# Antibody variants against an addiction module antitoxin

This site posed a problem of mixed chemistry: a largely helical surface on which nonpolar side chains, which favor burial, lay among lysines and acidic residues, which need water or a polar partner. The target was an addiction module antitoxin from Campylobacterota, possibly one domain of it, and the binder was an antibody Fv.

Target sequence: MRIEVLNAFKKEFKNLLKKDKFLIDEYESLISQLQTNPYLGTSIGDSRYKIRLKNSSNNKGKSGGYRVITYTKIEDTIVLVYIYSKNDIENVSTEKIDTIIKSYKNN

Starting Fv: VH: QVQLVQSGAEVKKPGASVKVSCKAFGYTFTSYYIHWVRQAPGQGLEWVGWINPNSGNTKYAQKFQGRVTMTRDTSISTAYMELSRLRSDDTAVYYCARNGKHPYARQLGVWGQGTMVTVSS VL: DIQMTQSPSSVSASVGDRVTIACRASQDLFIHLNWYQQRPGKAPQLLIYAYINRASGVPSRFSGSGSGTDFTLTINSLQPEDFATYYCQQGYTESLTFGGGTKLEIK

A model of the two together, with the target as the first chain:
Amino acid sequence: MRIEVLNAFKKEFKNLLKKDKFLIDEYESLISQLQTNPYLGTSIGDSRYKIRLKNSSNNKGKSGGYRVITYTKIEDTIVLVYIYSKNDIENVSTEKIDTIIKSYKNN
Amino acid sequence: QVQLVQSGAEVKKPGASVKVSCKAFGYTFTSYYIHWVRQAPGQGLEWVGWINPNSGNTKYAQKFQGRVTMTRDTSISTAYMELSRLRSDDTAVYYCARNGKHPYARQLGVWGQGTMVTVSS
Amino acid sequence: DIQMTQSPSSVSASVGDRVTIACRASQDLFIHLNWYQQRPGKAPQLLIYAYINRASGVPSRFSGSGSGTDFTLTINSLQPEDFATYYCQQGYTESLTFGGGTKLEIK
């Protein structure tokens, strides 16, 4: 299974990683799981999935953790589209995800 | 205590083969990849390849393809690297090192003590 | 294969100095840049992983930074035990690549 990482994901991930060094462990676990399960998470239509990641560094009990949006291009390629913290936003708009994926497909 | 212990120094003639062992302690051997990295005297680090001890799958650096074989024996938690058709420029310290917790965590956090292999006429 | 270039190849410094070591990759590594310290006659030791995370037991005077293809290791307030050779290593591909090393010598 090939995994591609989009620039929007890279940007958000790097910002989150600066705030939470334990995010790297969740990311590495996610990559491992995606190798054997391209349908990981909850389907949100159009070959897109939403995956929950824990925020292990937050002791407040208020963290909803992180959300990763994936897109399965073909059975052997999964694209990491976006990541966000539930502390920062409740949800990411369909329009934003569409724009990111459209830009990826045009390249 | 997590630890990798390697076999002792070897002196070989050109054209021979060498097999270096790397015994793992203090963790589940099959859960982490083992990498091999060499260092010629006074030189930098050079990656040789990895083995997945669970499956036996391997990846070798292009330079060593056809001359290196990496194996393991899970019953004694030991990885092996065999290098054949030795030349004088294969003289180096050979290290085994453990991959991070996940297969794609490609940092090397635990290193063996190194095995000196000297190839001379 | 990804090419890794370290600079400088050697540096002389005094105890208490601040030292920076650069590492450049031939392509974007995302976060997959690691740093190692090797003292004379010893095996290398992981110093920094995921370009900014200190390995367990590594003093806070060591820090990593960077973006895309350009990465920096910084040592603040150099100590006698820090005179060693430092290597960067990319983990972006299955085939690992090390930089050529930077030897840090006592002035």
């Amino acid at each position: 299974m090939r995994i591609e990482v989009l620039n929007a994901f890279k940007k958000e991930f790097k910002n989150l990683l600066k705030k939470d060094k334990f995010l790297i462990d969740e990311y590495e676990s996610l990559i491992s799981q995606l190798q054997t399960n391209p349908y990981l998470g909850t389907s949100i239509g159009d070959s897109r999935y939403k995956i929950r990641l824990k925020n292990s560094s937050n002791n407040k009990g208020k963290s909803g953790g992180y959300r990763v949006i994936t897109y399965t291009k073909i059975e052997d390629t999964i694209v990491l589209v976006y990541i966000y913290s539930k502390n920062d936003i409740e949800n990411v708009s369909t329009e934003k995800i569409d724009t990111i994926i459209k830009s990826y497909k045009n390249n | 205590q997590v630890q990798l212990v390697q076999s002792g120094a070897e002196v070989k003639k050109p054209g021979a083969s060498v097999k270096v062992s790397c015994k793992a302690f203090g963790y589940t051997f099959t859960s982490y990849y083992i990498h091999w990295v060499r260092q010629a005297p006074g030189q930098g680090l050079e990656w040789v390849g990895w083995i997945n001890p669970n499956s036996g799958n391997t990846k070798y650096a292009q330079k060593f393809q056809g001359r290196v074989t990496m194996t393991r024996d899970t019953s004694i938690s030991t990885a092996y690297m065999e290098l054949s058709r030795l030349r004088s420029d294969d003289t180096a310290v050979y290290y085994c090192a453990r991959n991070g917790k996940h297969p794609y965590a490609r940092q090397l956090g635990v290193w063996g003590q190194g095995t000196m292999v000297t190839v001379s006429s | 294969d990804i090419q890794m270039t370290q600079s400088p190849s050697s540096v002389s410094a005094s105890v208490g100095d601040r030292v920076t070591i650069a590492c450049r990759a031939s392509q974007d590594l995302f976060i997959h840049l690691n740093w190692y310290q090797q003292r004379p006659g010893k095996a290398p030791q992981l110093l920094i992983y995921a370009y900014i995370n200190r390995a367990s037991g590594v003093p806070s005077r060591f820090s990593g930074s960077g973006s895309g293809t350009d990465f920096t290791l910084t040592i603040n307030s150099l100590q006698p035990e820090d005179f060693a050779t430092y290597y960067c290593q990319q983990g972006y591909t299955e085939s690992l690549t090390f930089g050529g090393g930077t030897k840090l010598e006592i002035k």

All structures and binding outcomes here were predicted by computer, not measured. The prefixes H: and L: mark the binder's heavy and light chains, target residues have no prefix, and numbering is sequential along each chain. Each variant was made from the template, the best design up to that point, and only an improvement replaced it.

## 1. H:Tyr104→Leu

H:Tyr104, in CDR-H3, lay against Ile31, Ser32 and Gln35 and hydrogen-bonded to Gln35. The predicted outcome of changing it to leucine was no real change in binding. Leucine still touched Ile31 and Gln35, suggesting that the hydrogen bond added little.

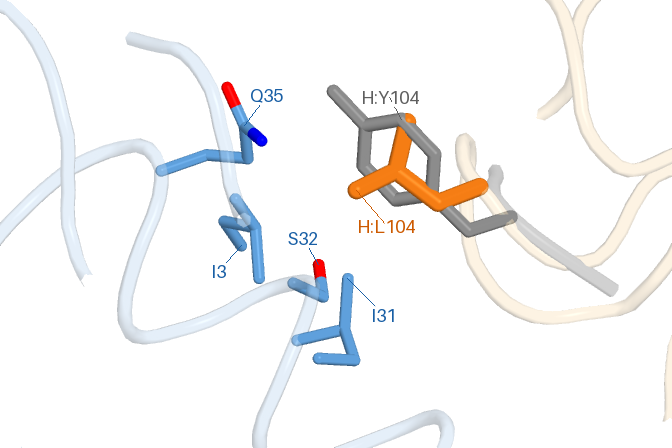
H:Tyr104→Leu beside Ile31, Ser32 and Gln35, with the old side chain gray, the new one orange and target residues blue. The close-ups each come from a single predicted structure, whose polar contacts are dashed; a bond that most other predictions lack is treated as absent in the text.

## 2. L:Phe30→Trp and L:Ile31→Val

In CDR-L1, L:Phe30 covered Val5, Phe9, Lys10, Phe13, Lys14 and Tyr27, while L:Ile31 met Phe13, Lys14, Ile24 and Tyr27. This variant's affinity was estimated to be higher than the template's, and both mutations were kept.

Tryptophan covered the same patch except Lys14 and hydrogen-bonded to the Lys10 backbone. Valine touched Phe13 and Leu17, L:Tyr51 reached Lys14, and L:Asp28 lost its salt bridge to Lys10. The loop may have fitted better, but neither mutation could be credited alone.

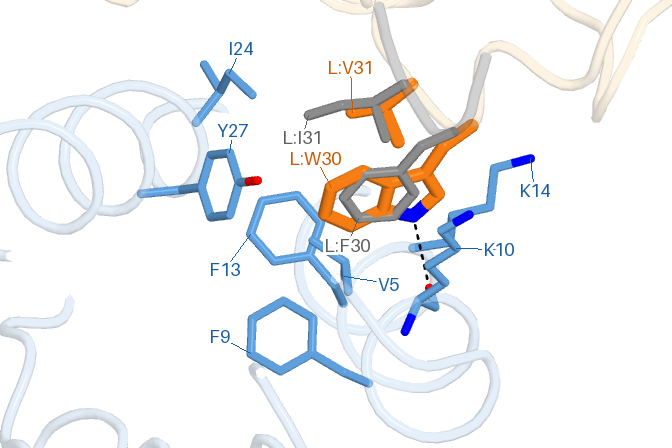
L:Phe30→Trp and L:Ile31→Val among Phe9, Lys10, Phe13, Ile24 and Tyr27.

## 3. L:Tyr51→Leu

L:Tyr51, in CDR-L2, rested on Lys14. Introduced here, leucine was a large predicted setback for binding. It hardly reached Lys14, and L:Asn53 lost its hydrogen bond to the Lys21 backbone. Tyrosine's flat ring probably supported the lysine's hydrocarbon stem better than a shorter, branched group could.

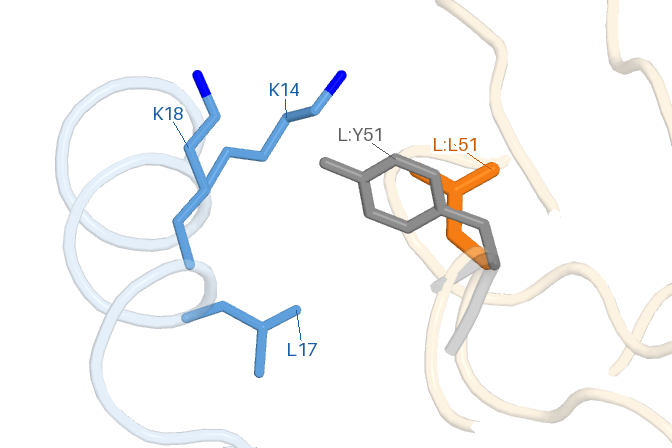
L:Tyr51→Leu near Lys14, Leu17 and Lys18.

## 4. H:Gln107→Arg

H:Gln107, in CDR-H3, only grazed Glu28. The computed outcome of substituting arginine was a large gain in binding, and this variant became the template. Arginine formed salt bridges with Asp25 and Glu28, and the L:Arg54 backbone gained a hydrogen bond to Lys21. A long, positively charged side chain likely suited these acids, which sat about one helical turn apart.

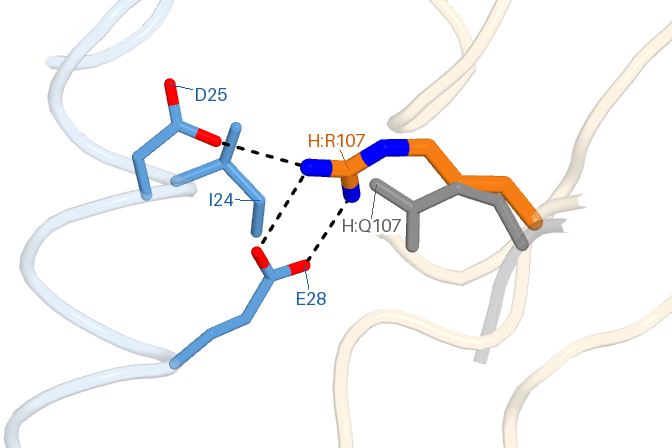
H:Gln107→Arg beside Ile24, Asp25 and Glu28.

## 5. L:His32→Ala and L:Ala50→Gly

L:His32, in CDR-L1, brushed Ile24 and Tyr27, and L:Ala50, in CDR-L2, sat against Ile24. With both shortened, affinity was estimated to be far lower than the template's.

L:Ala32 made no lasting contact, and glycine only skimmed Leu17 and Ile24. L:Tyr51 reached Leu17, but L:Arg54 lost its bond to Lys21. Poorer cover of Ile24 or looser loops may have been responsible, though the mutations were not tested separately.

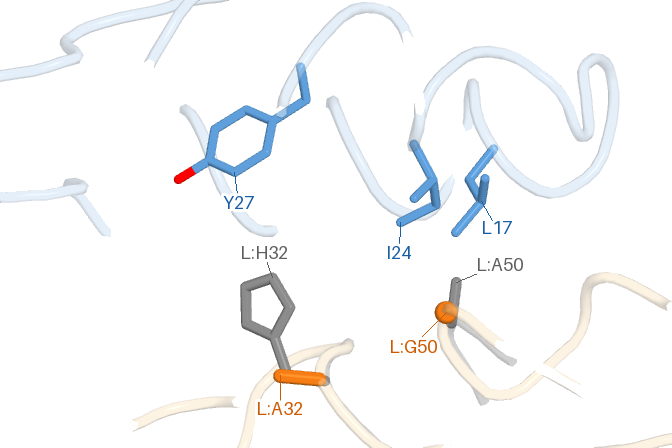
L:His32→Ala and L:Ala50→Gly near Leu17, Ile24 and Tyr27.

## 6. L:Trp30→Asn

L:Trp30 spanned Val5, Phe9, Lys10, Phe13, Lys14 and Tyr27 and bonded to the Lys10 backbone. Asparagine in its place was a severe setback for modelled binding. It touched only Lys10, and although L:His32 settled against Tyr27, L:Tyr51 left Lys14. A small amide presumably could not bury this largely nonpolar patch.

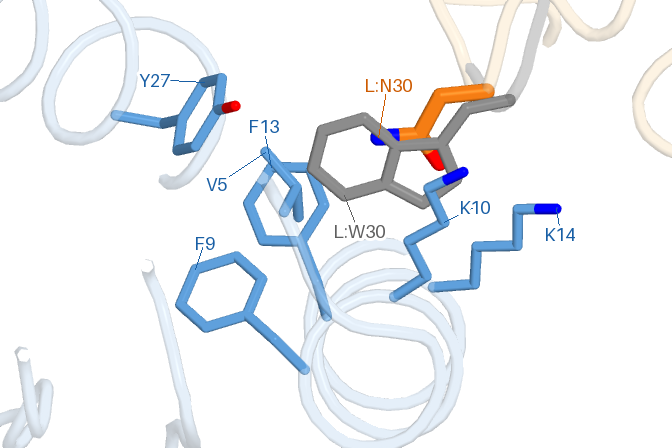
L:Trp30→Asn with Val5, Phe9, Lys10, Phe13 and Tyr27.

## 7. H:Arg107→Glu

H:Arg107 paired with Asp25 and Glu28. The predicted outcome of reversing its charge was a large loss of binding. Glutamate found no stable partner, H:His102 left Ser29, and H:Tyr104 lost its packing and hydrogen bond with Gln35. Repulsion between the acids probably disturbed the neighboring loop residues as well.

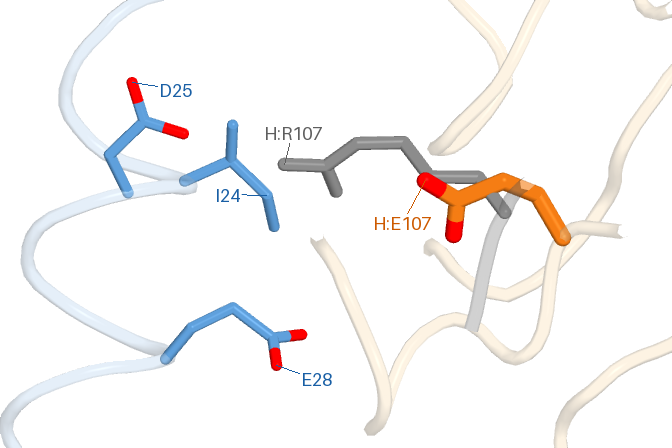
H:Arg107→Glu near Asp25 and Glu28.

## 8. L:Trp30→Gln

The template's L:Trp30 lay across the patch around Phe9, Phe13 and Tyr27. The glutamine variant's affinity was estimated to be far below the template's. Glutamine touched Lys10 and made a backbone hydrogen bond to Lys14, which L:Tyr51 no longer contacted. As with asparagine, a polar group seemed a poor substitute for a buried ring.

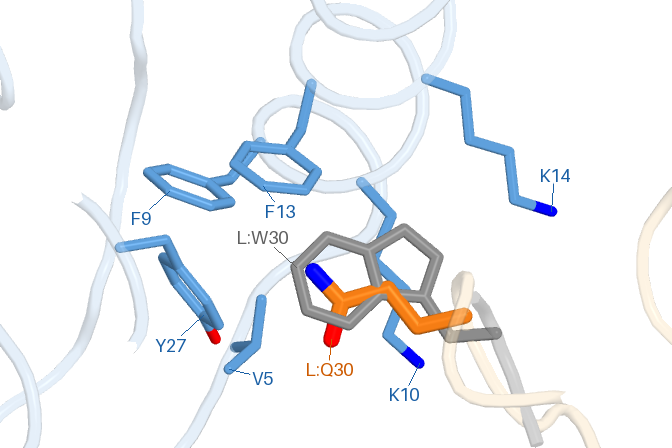
L:Trp30→Gln among Phe9, Lys10, Phe13, Lys14 and Tyr27.

## 9. H:Ala105→Asn

H:Ala105, in CDR-H3, was tucked against Glu28. Introduced there, asparagine was a major setback for predicted binding. It kept that contact and added a hydrogen bond to Glu28, while L:Arg54 lost its bond to Lys21. The contacts did not explain so large a loss, though crowding beside the salt bridges was a possibility.

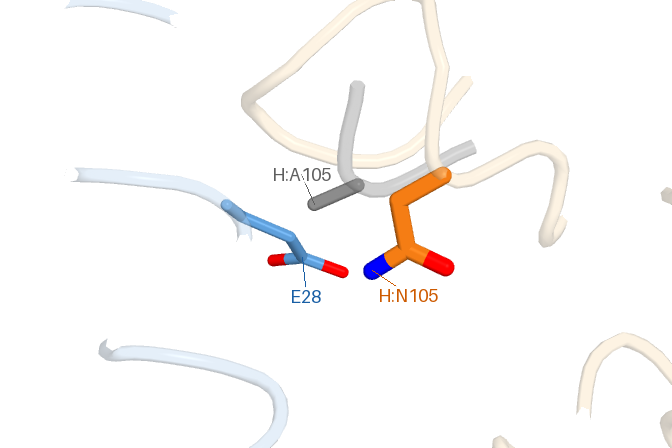
H:Ala105→Asn beside Glu28.

## 10. H:His102→Ser and L:Trp30→Phe

H:His102, in CDR-H3, touched Glu28 and Ser29, while L:Trp30 covered the aromatic patch and bonded to the Lys10 backbone. The computed outcome of the pair was a gain in binding, and both mutations entered the template.

Serine stayed against Glu28 and hydrogen-bonded to Ser32. Phenylalanine, the starting residue, kept tryptophan's packing partners without the backbone bond, and L:His32 met Tyr27. That bond therefore appeared dispensable, although the gain could not be assigned to either mutation.

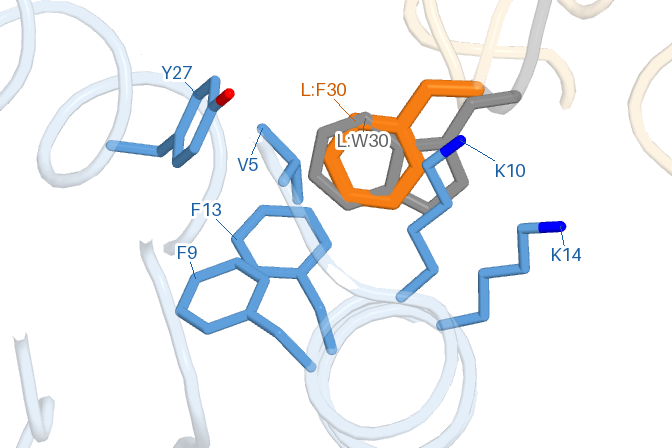
L:Trp30→Phe with Val5, Phe9, Lys10, Phe13 and Tyr27.

## 11. L:Phe30→Tyr and L:Tyr51→Trp

L:Phe30 occupied the aromatic patch, and L:Tyr51 leaned on Lys14 and Leu17. With both enlarged, estimated affinity was far lower than the template's.

L:Tyr30 retained only Lys10, Phe13 and Lys14, while L:Trp51 added Lys18. L:Val31 lost Phe13, L:His32 lost Tyr27, and L:Ile52 lost Leu17. Either a hydroxyl resisting burial or the bulkier indole could have unseated these loops.

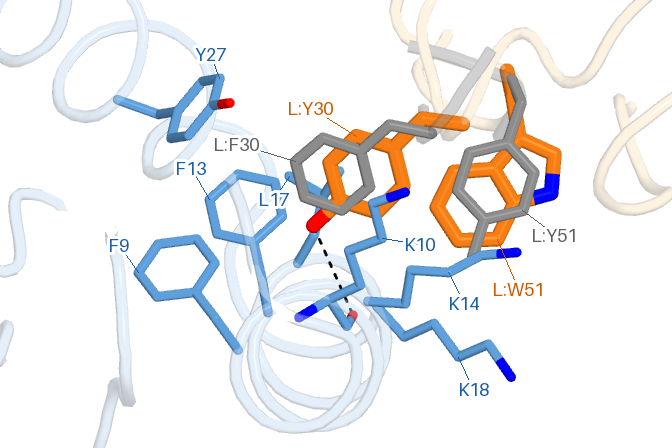
L:Phe30→Tyr and L:Tyr51→Trp near Phe13, Lys14, Leu17, Lys18 and Tyr27.

## 12. H:Arg107→Tyr

H:Arg107 bridged Asp25 and Glu28. Placed here, tyrosine was a setback for predicted binding. It made only glancing contact with Asp25, and H:Tyr104 left Ile31. The loss was milder than with glutamate, consistent with removing an attraction without adding repulsion.

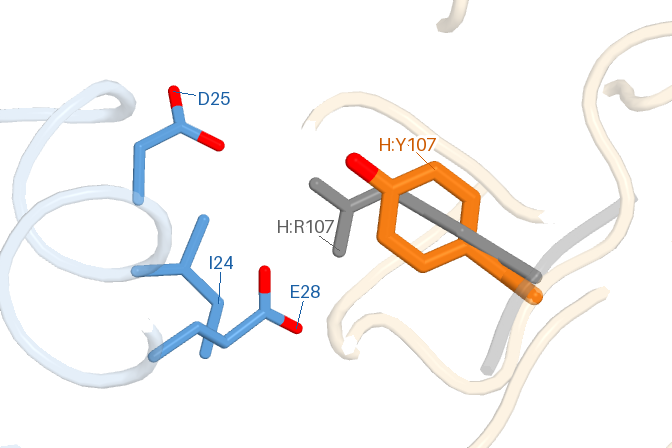
H:Arg107→Tyr beside Ile24, Asp25 and Glu28.

## 13. L:Tyr49→Trp and L:Ala50→Val

The framework residue L:Tyr49 and its neighbor L:Ala50 both rested on Ile24. The modelled outcome of enlarging them was a loss of binding. Both replacements still touched Ile24, but L:His32 left Tyr27, and L:Asn53 lost its packing and hydrogen bond with Lys21. Extra bulk at either position may have held these neighbors off the target.

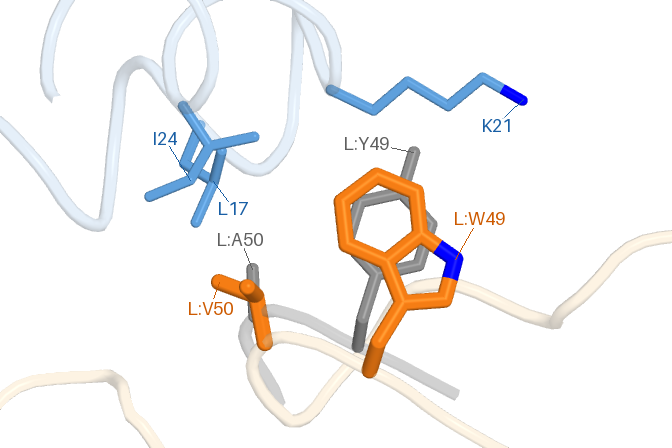
L:Tyr49→Trp and L:Ala50→Val near Leu17, Lys21 and Ile24.

## 14. L:Phe30→Glu and L:Asn53→Arg

L:Phe30 sat on the aromatic patch, and L:Asn53, in CDR-L2, touched Lys21 and bonded to its backbone. This variant's affinity was estimated to be much lower than the template's. The binder could not be placed reliably, so no new contacts could be read. A carboxylate facing nonpolar rings and an arginine near lysines were both plausible causes.

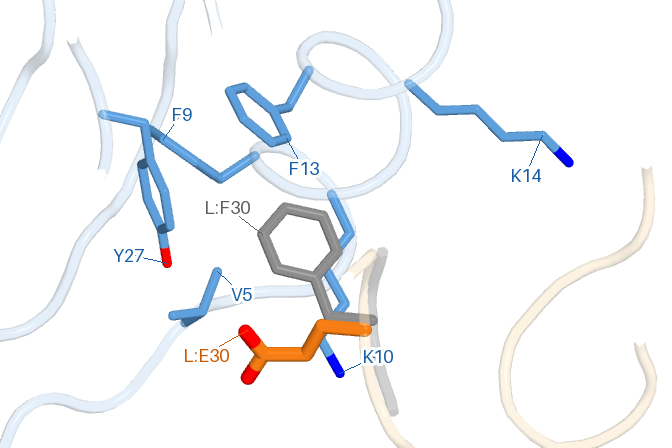
L:Phe30→Glu with Val5, Phe9, Phe13 and Tyr27.

## 15. L:Asn53→Leu and L:Glu94→Asp

L:Asn53 held Lys21 through packing and a hydrogen bond, whereas L:Glu94, in CDR-L3, had no persistent target contact. Together, the mutations were neutral for predicted binding and were not kept.

Leucine touched Lys21 and Ile24, and aspartate remained unengaged. L:His32 left Tyr27, and L:Arg54 lost its bond to Lys21. New nonpolar contact may have offset these losses.

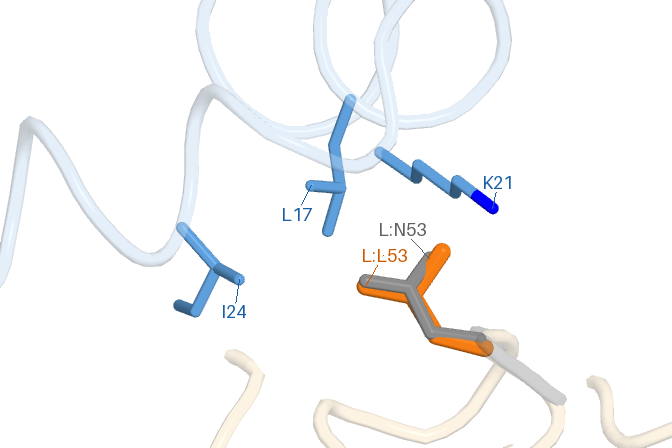
L:Asn53→Leu beside Leu17, Lys21 and Ile24.

## 16. H:Tyr104→Phe

H:Tyr104 now lay along Glu28, Ile31, Ser32 and Gln35. The predicted outcome of removing its hydroxyl was essentially unchanged binding, so tyrosine stayed. Phenylalanine kept all these partners but Glu28. As with leucine, a sizeable nonpolar group appeared sufficient.

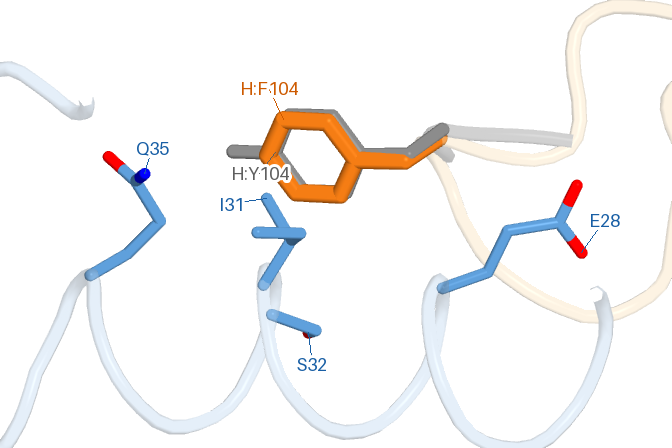
H:Tyr104→Phe near Glu28, Ile31, Ser32 and Gln35.

## The resulting design and the target's preferences

Variant 10 was the best overall, with predicted binding far better than the start's and a confidently modelled interface. It differed from the start by H:His102→Ser, H:Gln107→Arg and L:Ile31→Val.

Final Fv: VH: QVQLVQSGAEVKKPGASVKVSCKAFGYTFTSYYIHWVRQAPGQGLEWVGWINPNSGNTKYAQKFQGRVTMTRDTSISTAYMELSRLRSDDTAVYYCARNGKSPYARRLGVWGQGTMVTVSS VL: DIQMTQSPSSVSASVGDRVTIACRASQDLFVHLNWYQQRPGKAPQLLIYAYINRASGVPSRFSGSGSGTDFTLTINSLQPEDFATYYCQQGYTESLTFGGGTKLEIK

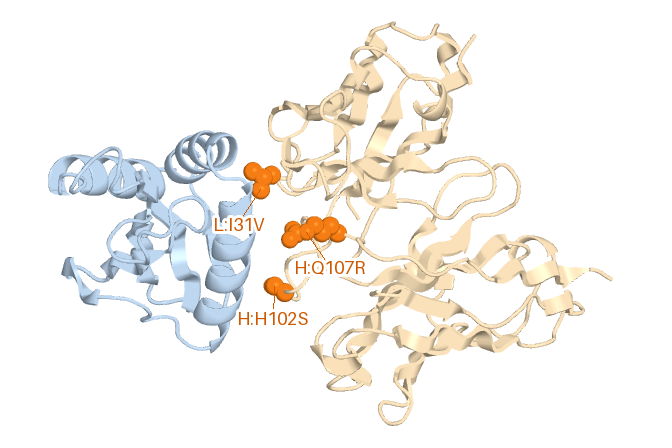
The whole final complex, with the target pale blue, the binder pale orange and side chains that differ from the start as orange spheres.

The predictions favored a binder anchored by both a ring and a charge: phenylalanine or tryptophan at L:30, over Val5, Phe9, Phe13 and Tyr27, and arginine at H:107, facing Asp25 and Glu28. Around these anchors they favored tyrosine at L:51 against Lys14 and a small alanine at H:105. Support for H:Ser102, L:Val31, L:His32 and L:Ala50 came only from paired mutations. H:104 was tolerant, accepting tyrosine, phenylalanine or leucine.

The predictions disfavored polar amides at L:30, an acidic or uncharged residue at H:107, and trimming or enlarging the pairs around L:Ala50 that faced Ile24. They generally rewarded covered nonpolar surface and matched charge more dependably than an extra hydrogen bond.